Q: The target is LolA, the outer membrane lipoprotein carrier protein, from Myxococcota. Its sequence is: MNAKLSRRALISSGAAGLGILALALTGRAAPAAPVDRAARRLANRLELWRTFASKSHNLLARYTSTRTSPLLVEELVESGSLAFVAPGTLVLRDDGVTGSTTRIEPGAVAIVPNDPSLPRRALPQRDEAPALRWLADHLVACLAPGDGAALTADARVEVPRGSTPRLSLMPPRDSAARALIRSVTLTFDQVGGAVIRIEIAESDGGSFTLKISDHRQEVEPEMLARVLQ

The starting nanobody is: EVQLVESGGGLVQAGGSLRLSCAASGFTVSSYSMGWYRQAPGKQRVVVASIFQFGRTNYPDSVKGRFTISRDNAKNTVYLQMNSLKPEDTAVYYCAKGGDPDDGVVHWGQGTQVTVSS

Backbone model:
Amino acid sequence: MNAKLSRRALISSGAAGLGILALALTGRAAPAAPVDRAARRLANRLELWRTFASKSHNLLARYTSTRTSPLLVEELVESGSLAFVAPGTLVLRDDGVTGSTTRIEPGAVAIVPNDPSLPRRALPQRDEAPALRWLADHLVACLAPGDGAALTADARVEVPRGSTPRLSLMPPRDSAARALIRSVTLTFDQVGGAVIRIEIAESDGGSFTLKISDHRQEVEPEMLARVLQ
Amino acid sequence: EVQLVESGGGLVQAGGSLRLSCAASGFTVSSYSMGWYRQAPGKQRVVVASIFQFGRTNYPDSVKGRFTISRDNAKNTVYLQMNSLKPEDTAVYYCAKGGDPDDGVVHWGQGTQVTVSS
Repeated sequence: MNAKLSRRALISSGAAGLGILALALTGRAAPAAPVDRAARRLANRLELWRTFASKSHNLLARYTSTRTSPLLVEELVESGSLAFVAPGTLVLRDDGVTGSTTRIEPGAVAIVPNDPSLPRRALPQRDEAPALRWLADHLVACLAPGDGAALTADARVEVPRGSTPRLSLMPPRDSAARALIRSVTLTFDQVGGAVIRIEIAESDGGSFTLKISDHRQEVEPEMLARVLQ
Repeated sequence: EVQLVESGGGLVQAGGSLRLSCAASGFTVSSYSMGWYRQAPGKQRVVVASIFQFGRTNYPDSVKGRFTISRDNAKNTVYLQMNSLKPEDTAVYYCAKGGDPDDGVVHWGQGTQVTVSS
């Protein structure tokens, strides 16, 4: 007696009768459904990401940032240093006095101009806080050790096709974060899985992109301290 | 309908200060990049301050340290604080909203005159 578990029998009951018990025990005939394939692509991408991130109890790197906006004739470009310390301290320090230093810690985000003559921006306004928290959580999660749960939390997730490995994260449609953020797209090094690009697409058609290079894990505390200060 | 209404311009002596306001309606100021531009007679309109997502700002060297853009999201209003004003700052000042992703249209206010006397 052969019972057949078709793809439809796992999704919906499609065919009756014949030898059902034996095919149910083999179960393997059904796992190729389209949903399972998307889940497998995500799992594979997270495994690539984890290859590097699993060793990032600290991280020092260089970046070039590029901001585009409908208000700008030309892109704004800055260079700087990135420091990450597990479980969740991230600092982006622009090199020049014309830039800013961004610090992300659990429950806190600060952006401070490097020029001391410019006023500091201490706190996000109430309507910005959900988007800022969403962005901060995912920026930290993409550099931190983990199994991918934090990285994909509270997000619609896509794995874009193409020769360069990417992962796209979007706030859920009903999230207040969508008022400011359309997506965050991560690009990984194909061999080591390090995050080499972070592109933040903003609600007004602007963008902020970090290109990250010179990744160093497990560096001496003194090297991190210069960025973390 | 998007509307931007500037106020706070006027005549001031060199070294003085003014605060410009831009009351916005028809959209939420926090969701867009916002800017202040100025146009002197016979010259092109140029940016003097921009404020981006999460409050990052940008200024040209000519006003950096003297001008500060800010916004109050609860009031849906953008400000330009102008200190240490110079005669060269004399212009019509315009508030600008960044474009929509689908439309690409940048919106402008009607402008407010700032005149700095020697």

Where does it sit on the target?

A: Numbering each chain sequentially, without an antibody scheme, CDR1 and CDR3 meet the target loops around Leu71 and Asp204. In CDR2, Phe52 lies against target Arg67, Ser69, Leu72 and Leu76, while Phe54 reaches a hydrophobic patch formed by target Ala131, Leu132, Leu180 and Ile181. The framework adds polar contacts with target Gln125, Asp127 and Glu128. All structures and outcomes here come from computation, with none measured experimentally.

Q: What does Arg56→Gly in CDR2 do?

A: The modelled interface deteriorates sharply. Arg56 forms a salt bridge with target Asp94, although it also lies near the like charge of target Arg67. Glycine removes the side chain and loosens the backbone, and the variant has no reliable placement. The arginine seems to contribute more than any repulsion costs.

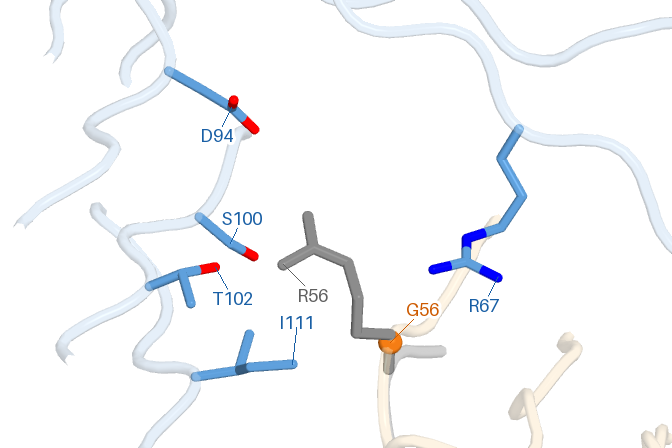
Arg56→Gly is shown with the old side chain in gray, the new residue in orange, and target residues including Arg67 and Asp94 in blue. Only one of the repeated predictions is pictured each time, with dashes for its possible hydrogen bonds; the description keeps to bonds found in a majority of the models.

Q: And Arg56→Asn?

A: It scores far below the current lead, still the starting design. Asparagine is polar but short and neutral, so it cannot replace the salt bridge to target Asp94. No dependable binding mode emerges, which suggests that polarity alone is insufficient.

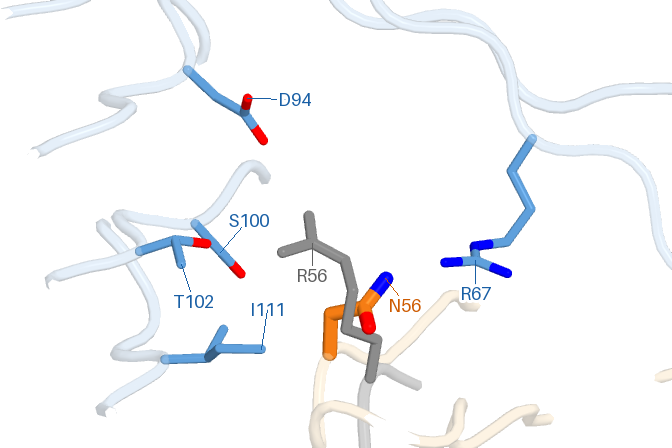
Arg56→Asn is shown near target Arg67, Asp94 and Thr102.

Q: What about Ser31→Ile, Ser33→Tyr, Phe52→Tyr and Gly98→Tyr together?

A: This variant falls far below the lead. In CDR1, Ser31 hydrogen-bonds to target Ala179 and Ser203, and Ser33 to target Asp204. Binder Ser33, Phe52 and Gly98 all border the target loop around Leu71, so tyrosines there may crowd it. The new arrangement is uncertain, and no single mutation can be blamed.

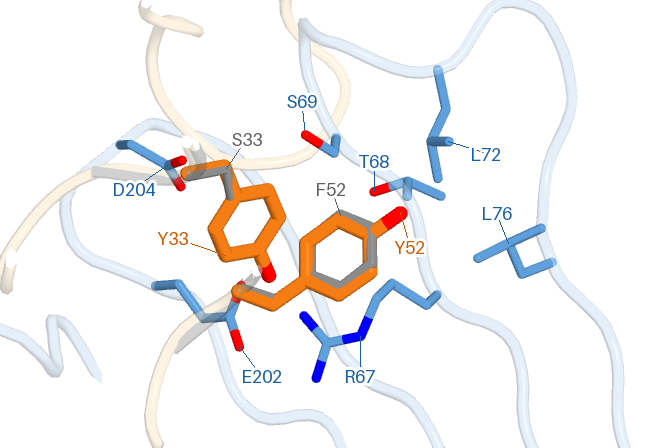
Phe52→Tyr and Ser33→Tyr are laid onto the earlier pose beside target Arg67, Leu72, Leu76 and Asp204.

Q: How does Asn58→Met in CDR2 fare?

A: The modelled interface deteriorates greatly. Asn58 rests against target Leu76, seemingly a suitable neighbour for hydrophobic methionine, yet the variant finds no convincing position. The contacts do not explain this result.

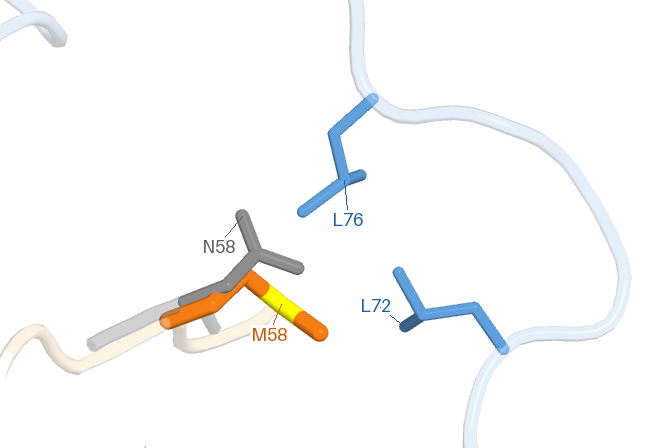
Asn58→Met is shown beside target Leu72 and Leu76.

Q: What happens with Ser31→Gly in CDR1?

A: It scores about level with the lead and is not kept. The serine's hydrogen bond to the backbone of target Ala179 disappears, while the bond from the binder backbone to target Ser203 survives. The hydroxyl apparently adds little.

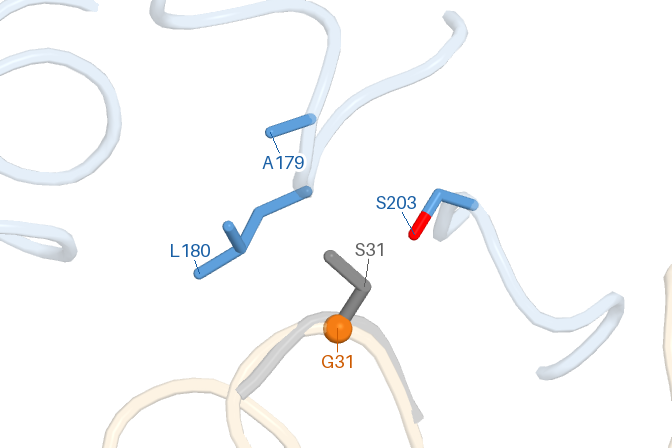
Ser31→Gly is shown with target Ala179, Leu180 and Ser203.

Q: And Arg56→Thr?

A: The variant scores far below the lead, with its placement unresolved. Like glycine and asparagine, threonine lacks the length and positive charge that let arginine pair with target Asp94. Either property could matter, since all these replacements remove both.

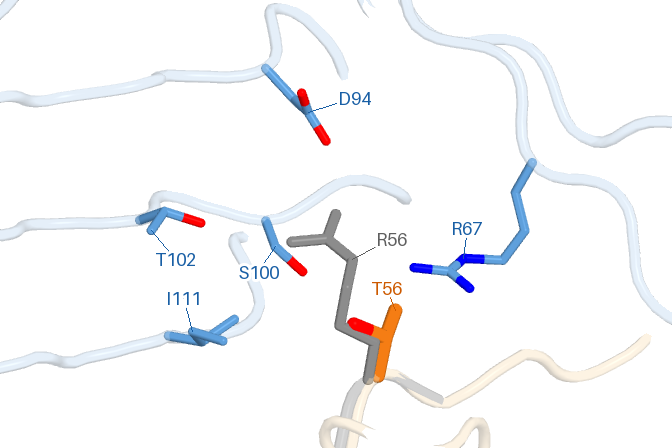
Arg56→Thr is shown near target Arg67, Asp94 and Ile111.

Q: What does Gly99→Trp in CDR3 do?

A: The modelled interface deteriorates severely. Gly99 only grazes target Pro70 and Asp204, and with tryptophan the complex cannot be modelled with confidence. There may be no room for the indole ring, or the loop may need glycine's flexibility.

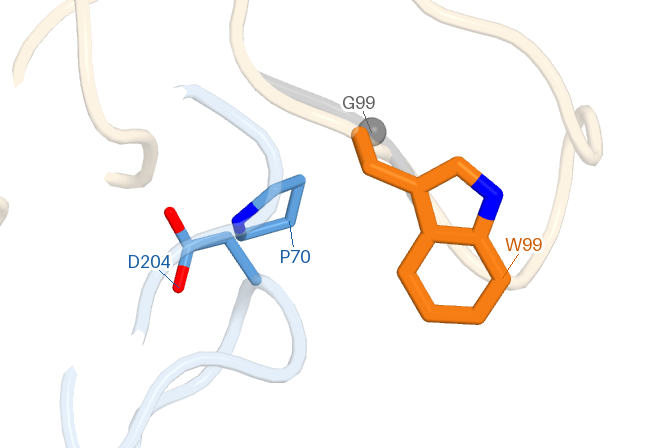
Gly99→Trp is laid onto the earlier pose next to target Pro70 and Asp204.

Q: What about Gly98→Ser, also in CDR3?

A: The modelled interface improves, and this variant becomes the current lead. Where glycine only brushes target Pro70 and Leu71, serine sits against both and hydrogen-bonds to target Asp204. Binder Val106 also gains contact with target Leu71. A small hydroxyl-bearing side chain appears to fill the gap between the target loops while giving the carboxylate a partner.

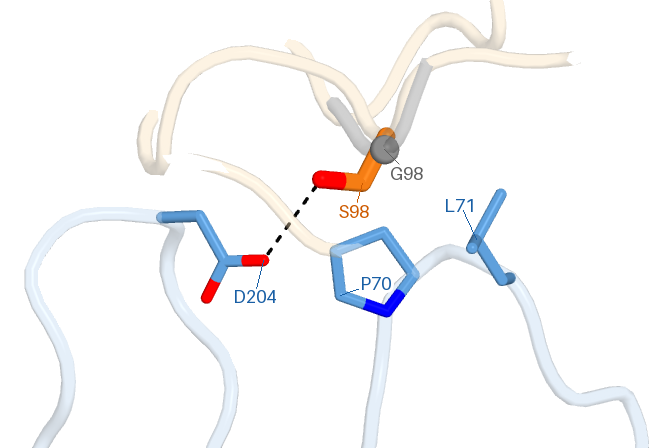
Gly98→Ser is shown with target Pro70, Leu71 and Asp204.

Q: How does Asp100→Pro in the same loop fare?

A: It scores above the lead and is carried forward with Ser98. Both aspartate and proline make only marginal contact with target Asp204. Elsewhere, binder Gln53 gains contact with target Leu180 and framework Thr68 with target Pro119, while binder Arg56 again lies near target Arg67. The benefit is probably indirect: proline may stiffen CDR3, and it removes a negative charge near an acidic target residue.

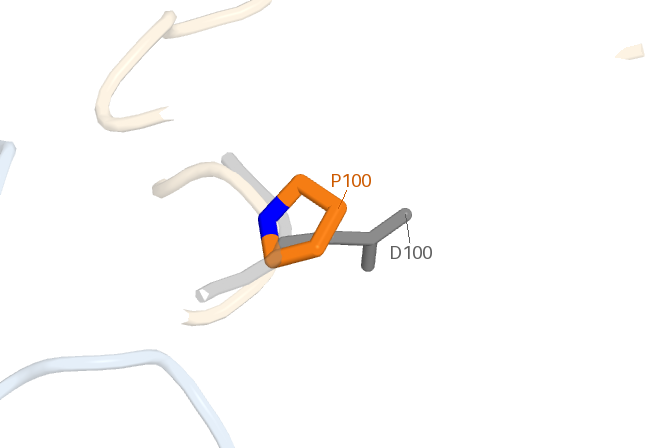
Asp100→Pro is shown with no target residue close enough to draw.

Q: And Ser98→Phe?

A: That scores far below the current lead. Phenylalanine cannot make the serine's hydrogen bond to target Asp204, and its ring is probably too large for the space beside target Pro70 and Leu71. The prediction offers no trustworthy arrangement to confirm this.

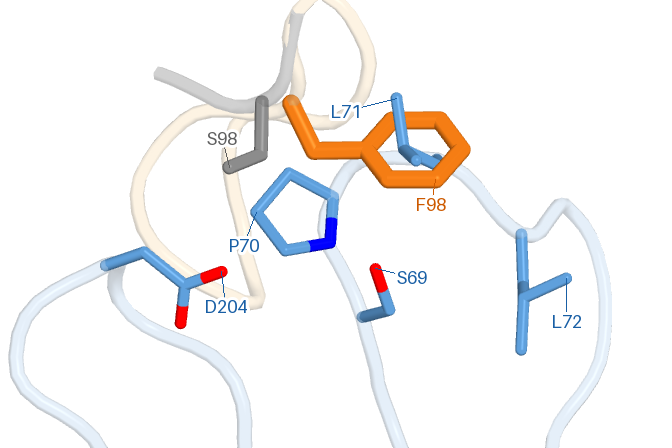
Ser98→Phe is laid onto the earlier pose among target Pro70, Leu71, Leu72 and Asp204.

Q: What happens with Asn58→Tyr?

A: The variant scores about the same, so the lead stands. Tyrosine keeps the contact with target Leu76 and extends to Leu72, and binder Phe54 gains target Leu135. However, binder Ser30 and Gln53 lose hydrogen bonds to target Asp127 and Leu180 respectively, and binder Tyr32 parts from target Asp204. Gains and losses may cancel. Why tyrosine is tolerated when methionine is not remains unclear.

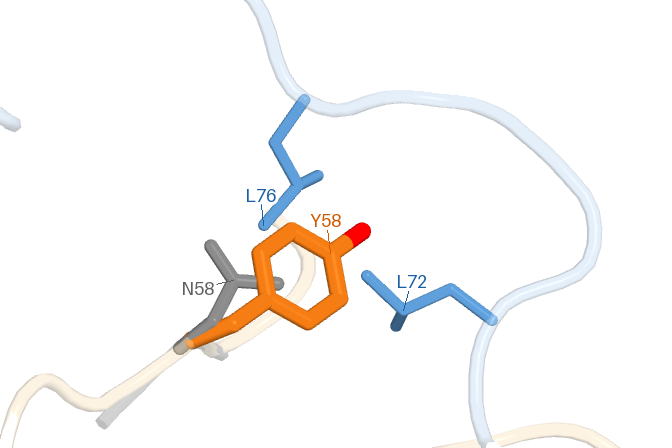
Asn58→Tyr is shown beside target Leu72 and Leu76.

Q: What about Val29→Tyr in CDR1?

A: It makes no appreciable difference and is not kept. Neither residue touches the target consistently. Around target Glu128, binder Phe54 gains contact and a backbone hydrogen bond, while framework Arg71 loses its salt bridge and Asn73 its hydrogen bond, apparently an even trade.

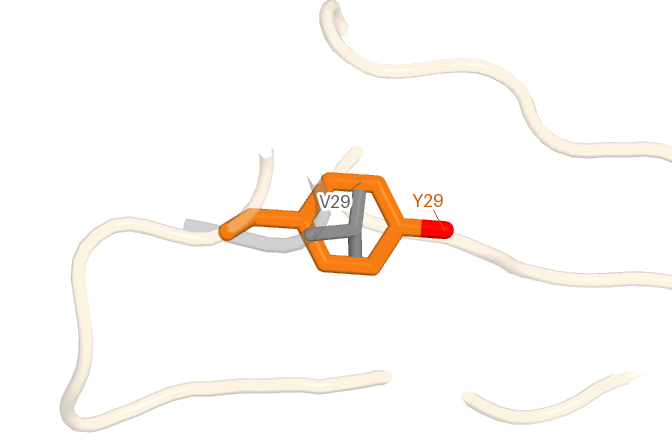
Val29→Tyr is shown with no target residue near enough to include.

Q: How do Tyr32→Phe, Phe52→Leu, Phe54→Tyr and Gly104→Tyr do together?

A: The modelled interface deteriorates badly, leaving no well-defined complex. In the lead, binder Tyr32 touches target Asp204, binder Gly104 skims target Pro70, and the CDR2 phenylalanines lie against largely nonpolar surfaces. Leucine may cover target Leu72 and Leu76 less well, and Tyr54 may bury a hydroxyl in the hydrophobic patch, but these effects cannot be separated.

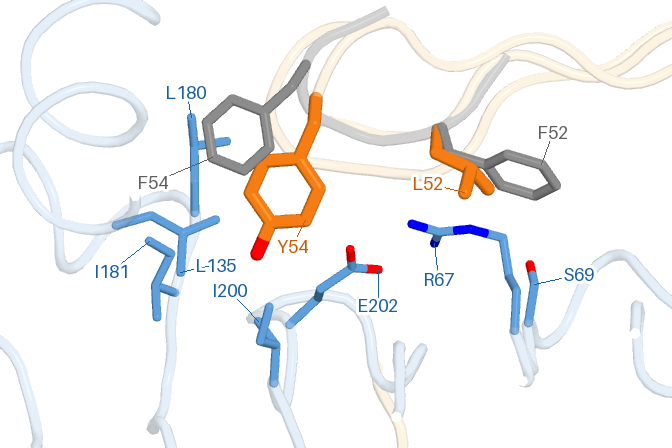
Phe54→Tyr and Phe52→Leu are laid onto the earlier pose near target Arg67, Leu135, Leu180 and Ile181.

Q: And Pro101→Leu in CDR3?

A: It scores far below the lead. Pro101 lies along the target loop from Ser203 to Gly205. With leucine the nanobody docks differently, and Leu101 meets target Leu132 and Leu135 while its backbone hydrogen-bonds to target Arg67. Proline may hold CDR3 in a shape that supports the original orientation.

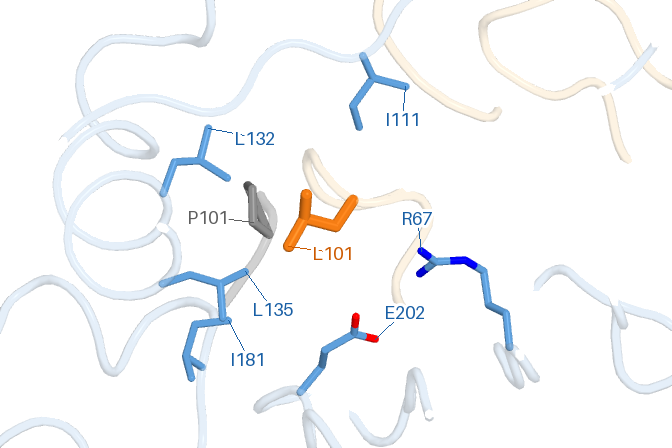
Pro101→Leu is shown with the old binder laid onto the new pose, near target Arg67, Leu132 and Leu135.

Q: What about Ser33→Arg, Gly35→Ile, Gln53→His and Pro101→Arg?

A: Together they score far below the lead, and the binder's position becomes uncertain. The mutations remove the Ser33 hydroxyl that bonds to target Asp204, the Gln53 side chain by target Leu180, Glu202 and Ser203, and the Pro101 ring. They also add bulk where Gly35 lightly meets target Leu71. Arginines might seem suited to this acidic region, but fit may outweigh charge. No individual cause is isolated.

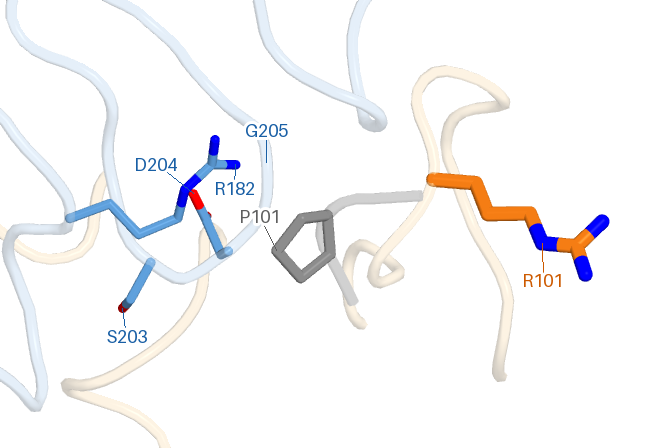
Pro101→Arg is laid onto the earlier pose beside target Arg182, Ser203, Asp204 and Gly205.

Q: What about Ser31→Phe, Ser33→Ala, Gln53→Ala and Asn58→Tyr?

A: The modelled interface improves, and all four mutations pass into the current lead. Ser31 has only glancing contacts by this stage, whereas Phe31 lies against target Asp127, Ala179 and Leu180. Ala33 loses the side-chain hydrogen bond to target Asp204 but keeps the backbone one, along with its contact with target Leu71. Ala53 gives up glutamine's hydrogen bonds to target Leu180 and Ser203, and Tyr58 spans target Leu72 and Leu76.

Binder Phe54 also gains target Glu128 and Leu135, while framework Arg71 loses its bond to target Gln125 and Asn73 its contact with target Asp127. Added nonpolar contact plausibly outweighs the lost hydrogen bonds. Tyr58 alone is neutral, so the credit belongs to the combination.

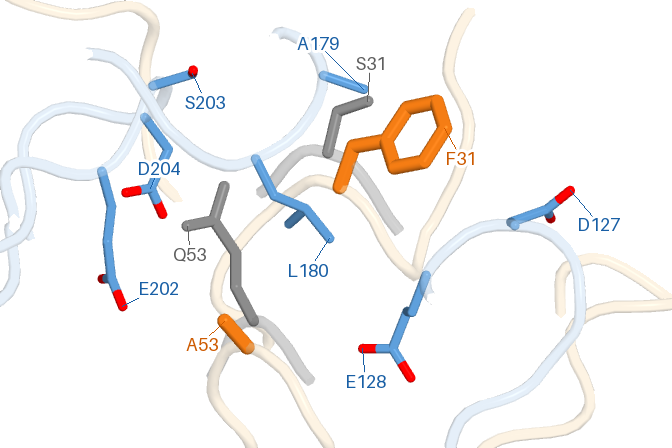
Ser31→Phe and Gln53→Ala are shown with target Asp127, Glu128, Ala179, Leu180 and Glu202.

Q: How do Phe31→Trp, Phe52→Trp, Gly55→Lys and Thr57→Ile fare?

A: The variant scores far below the lead and has no credible docking arrangement. The tryptophans may overfill the spaces by target Leu180 and Leu72. Gly55 hydrogen-bonds through its backbone to target Arg121, so lysine there could bring like charges together. Binder Thr57 has no persistent target contact. Any of these mutations could contribute.

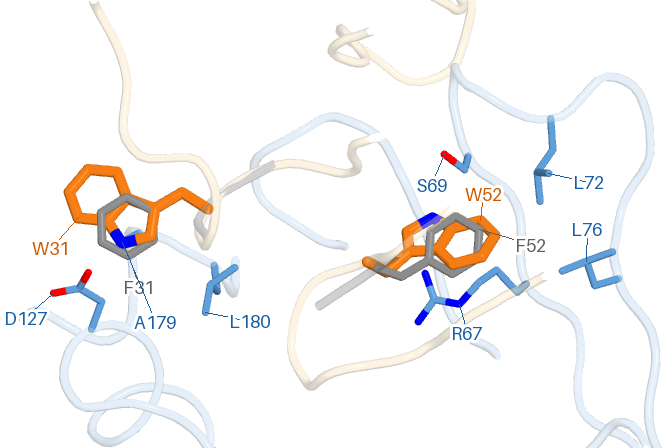
Phe52→Trp and Phe31→Trp are laid onto the earlier pose near target Arg67, Leu72, Asp127 and Leu180.

Q: Which design is best overall?

A: It combines Ser31→Phe, Ser33→Ala, Gln53→Ala, Asn58→Tyr, Gly98→Ser and Asp100→Pro. It scores far above the starting design, and its interface is predicted with confidence. Its sequence is: EVQLVESGGGLVQAGGSLRLSCAASGFTVSFYAMGWYRQAPGKQRVVVASIFAFGRTYYPDSVKGRFTISRDNAKNTVYLQMNSLKPEDTAVYYCAKSGPPDDGVVHWGQGTQVTVSS

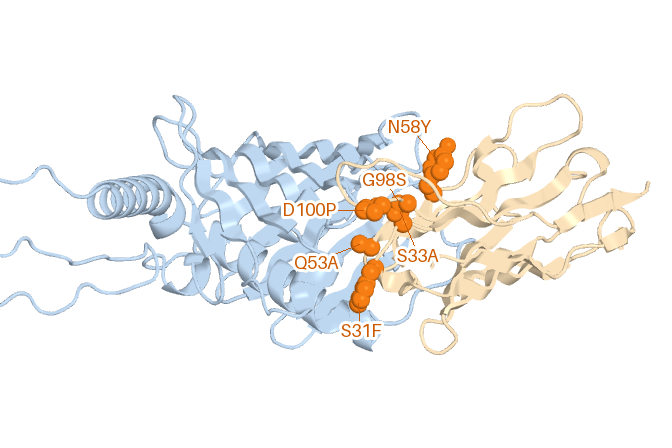
The final complex is shown with the target in pale blue, the binder in pale orange, and side chains that differ from the start as orange spheres.

Q: What does this target want from a binder?

A: The predictions favor aromatic rings on its nonpolar patches: Phe54 by target Leu132, Leu135 and Ile181, Phe52 and Tyr58 over target Leu72 and Leu76, and Phe31 by target Ala179 and Leu180. Between target Leu71 and Asp204 they favor small binder residues, namely Ala33, Gly99 and a hydrogen-bonding Ser98, with prolines at CDR3 positions 100 and 101. They also favor keeping binder Arg56. In the final model it hydrogen-bonds to target Thr102 and touches Ile111, so its reach may matter as much as its initial salt bridge.

They disfavor short neutral residues at binder position 56, bulky rings at 98 or 99, methionine at 58 and leucine at 101. Replacing Phe52 or Phe54 also looks risky, although that evidence comes only from combined mutations.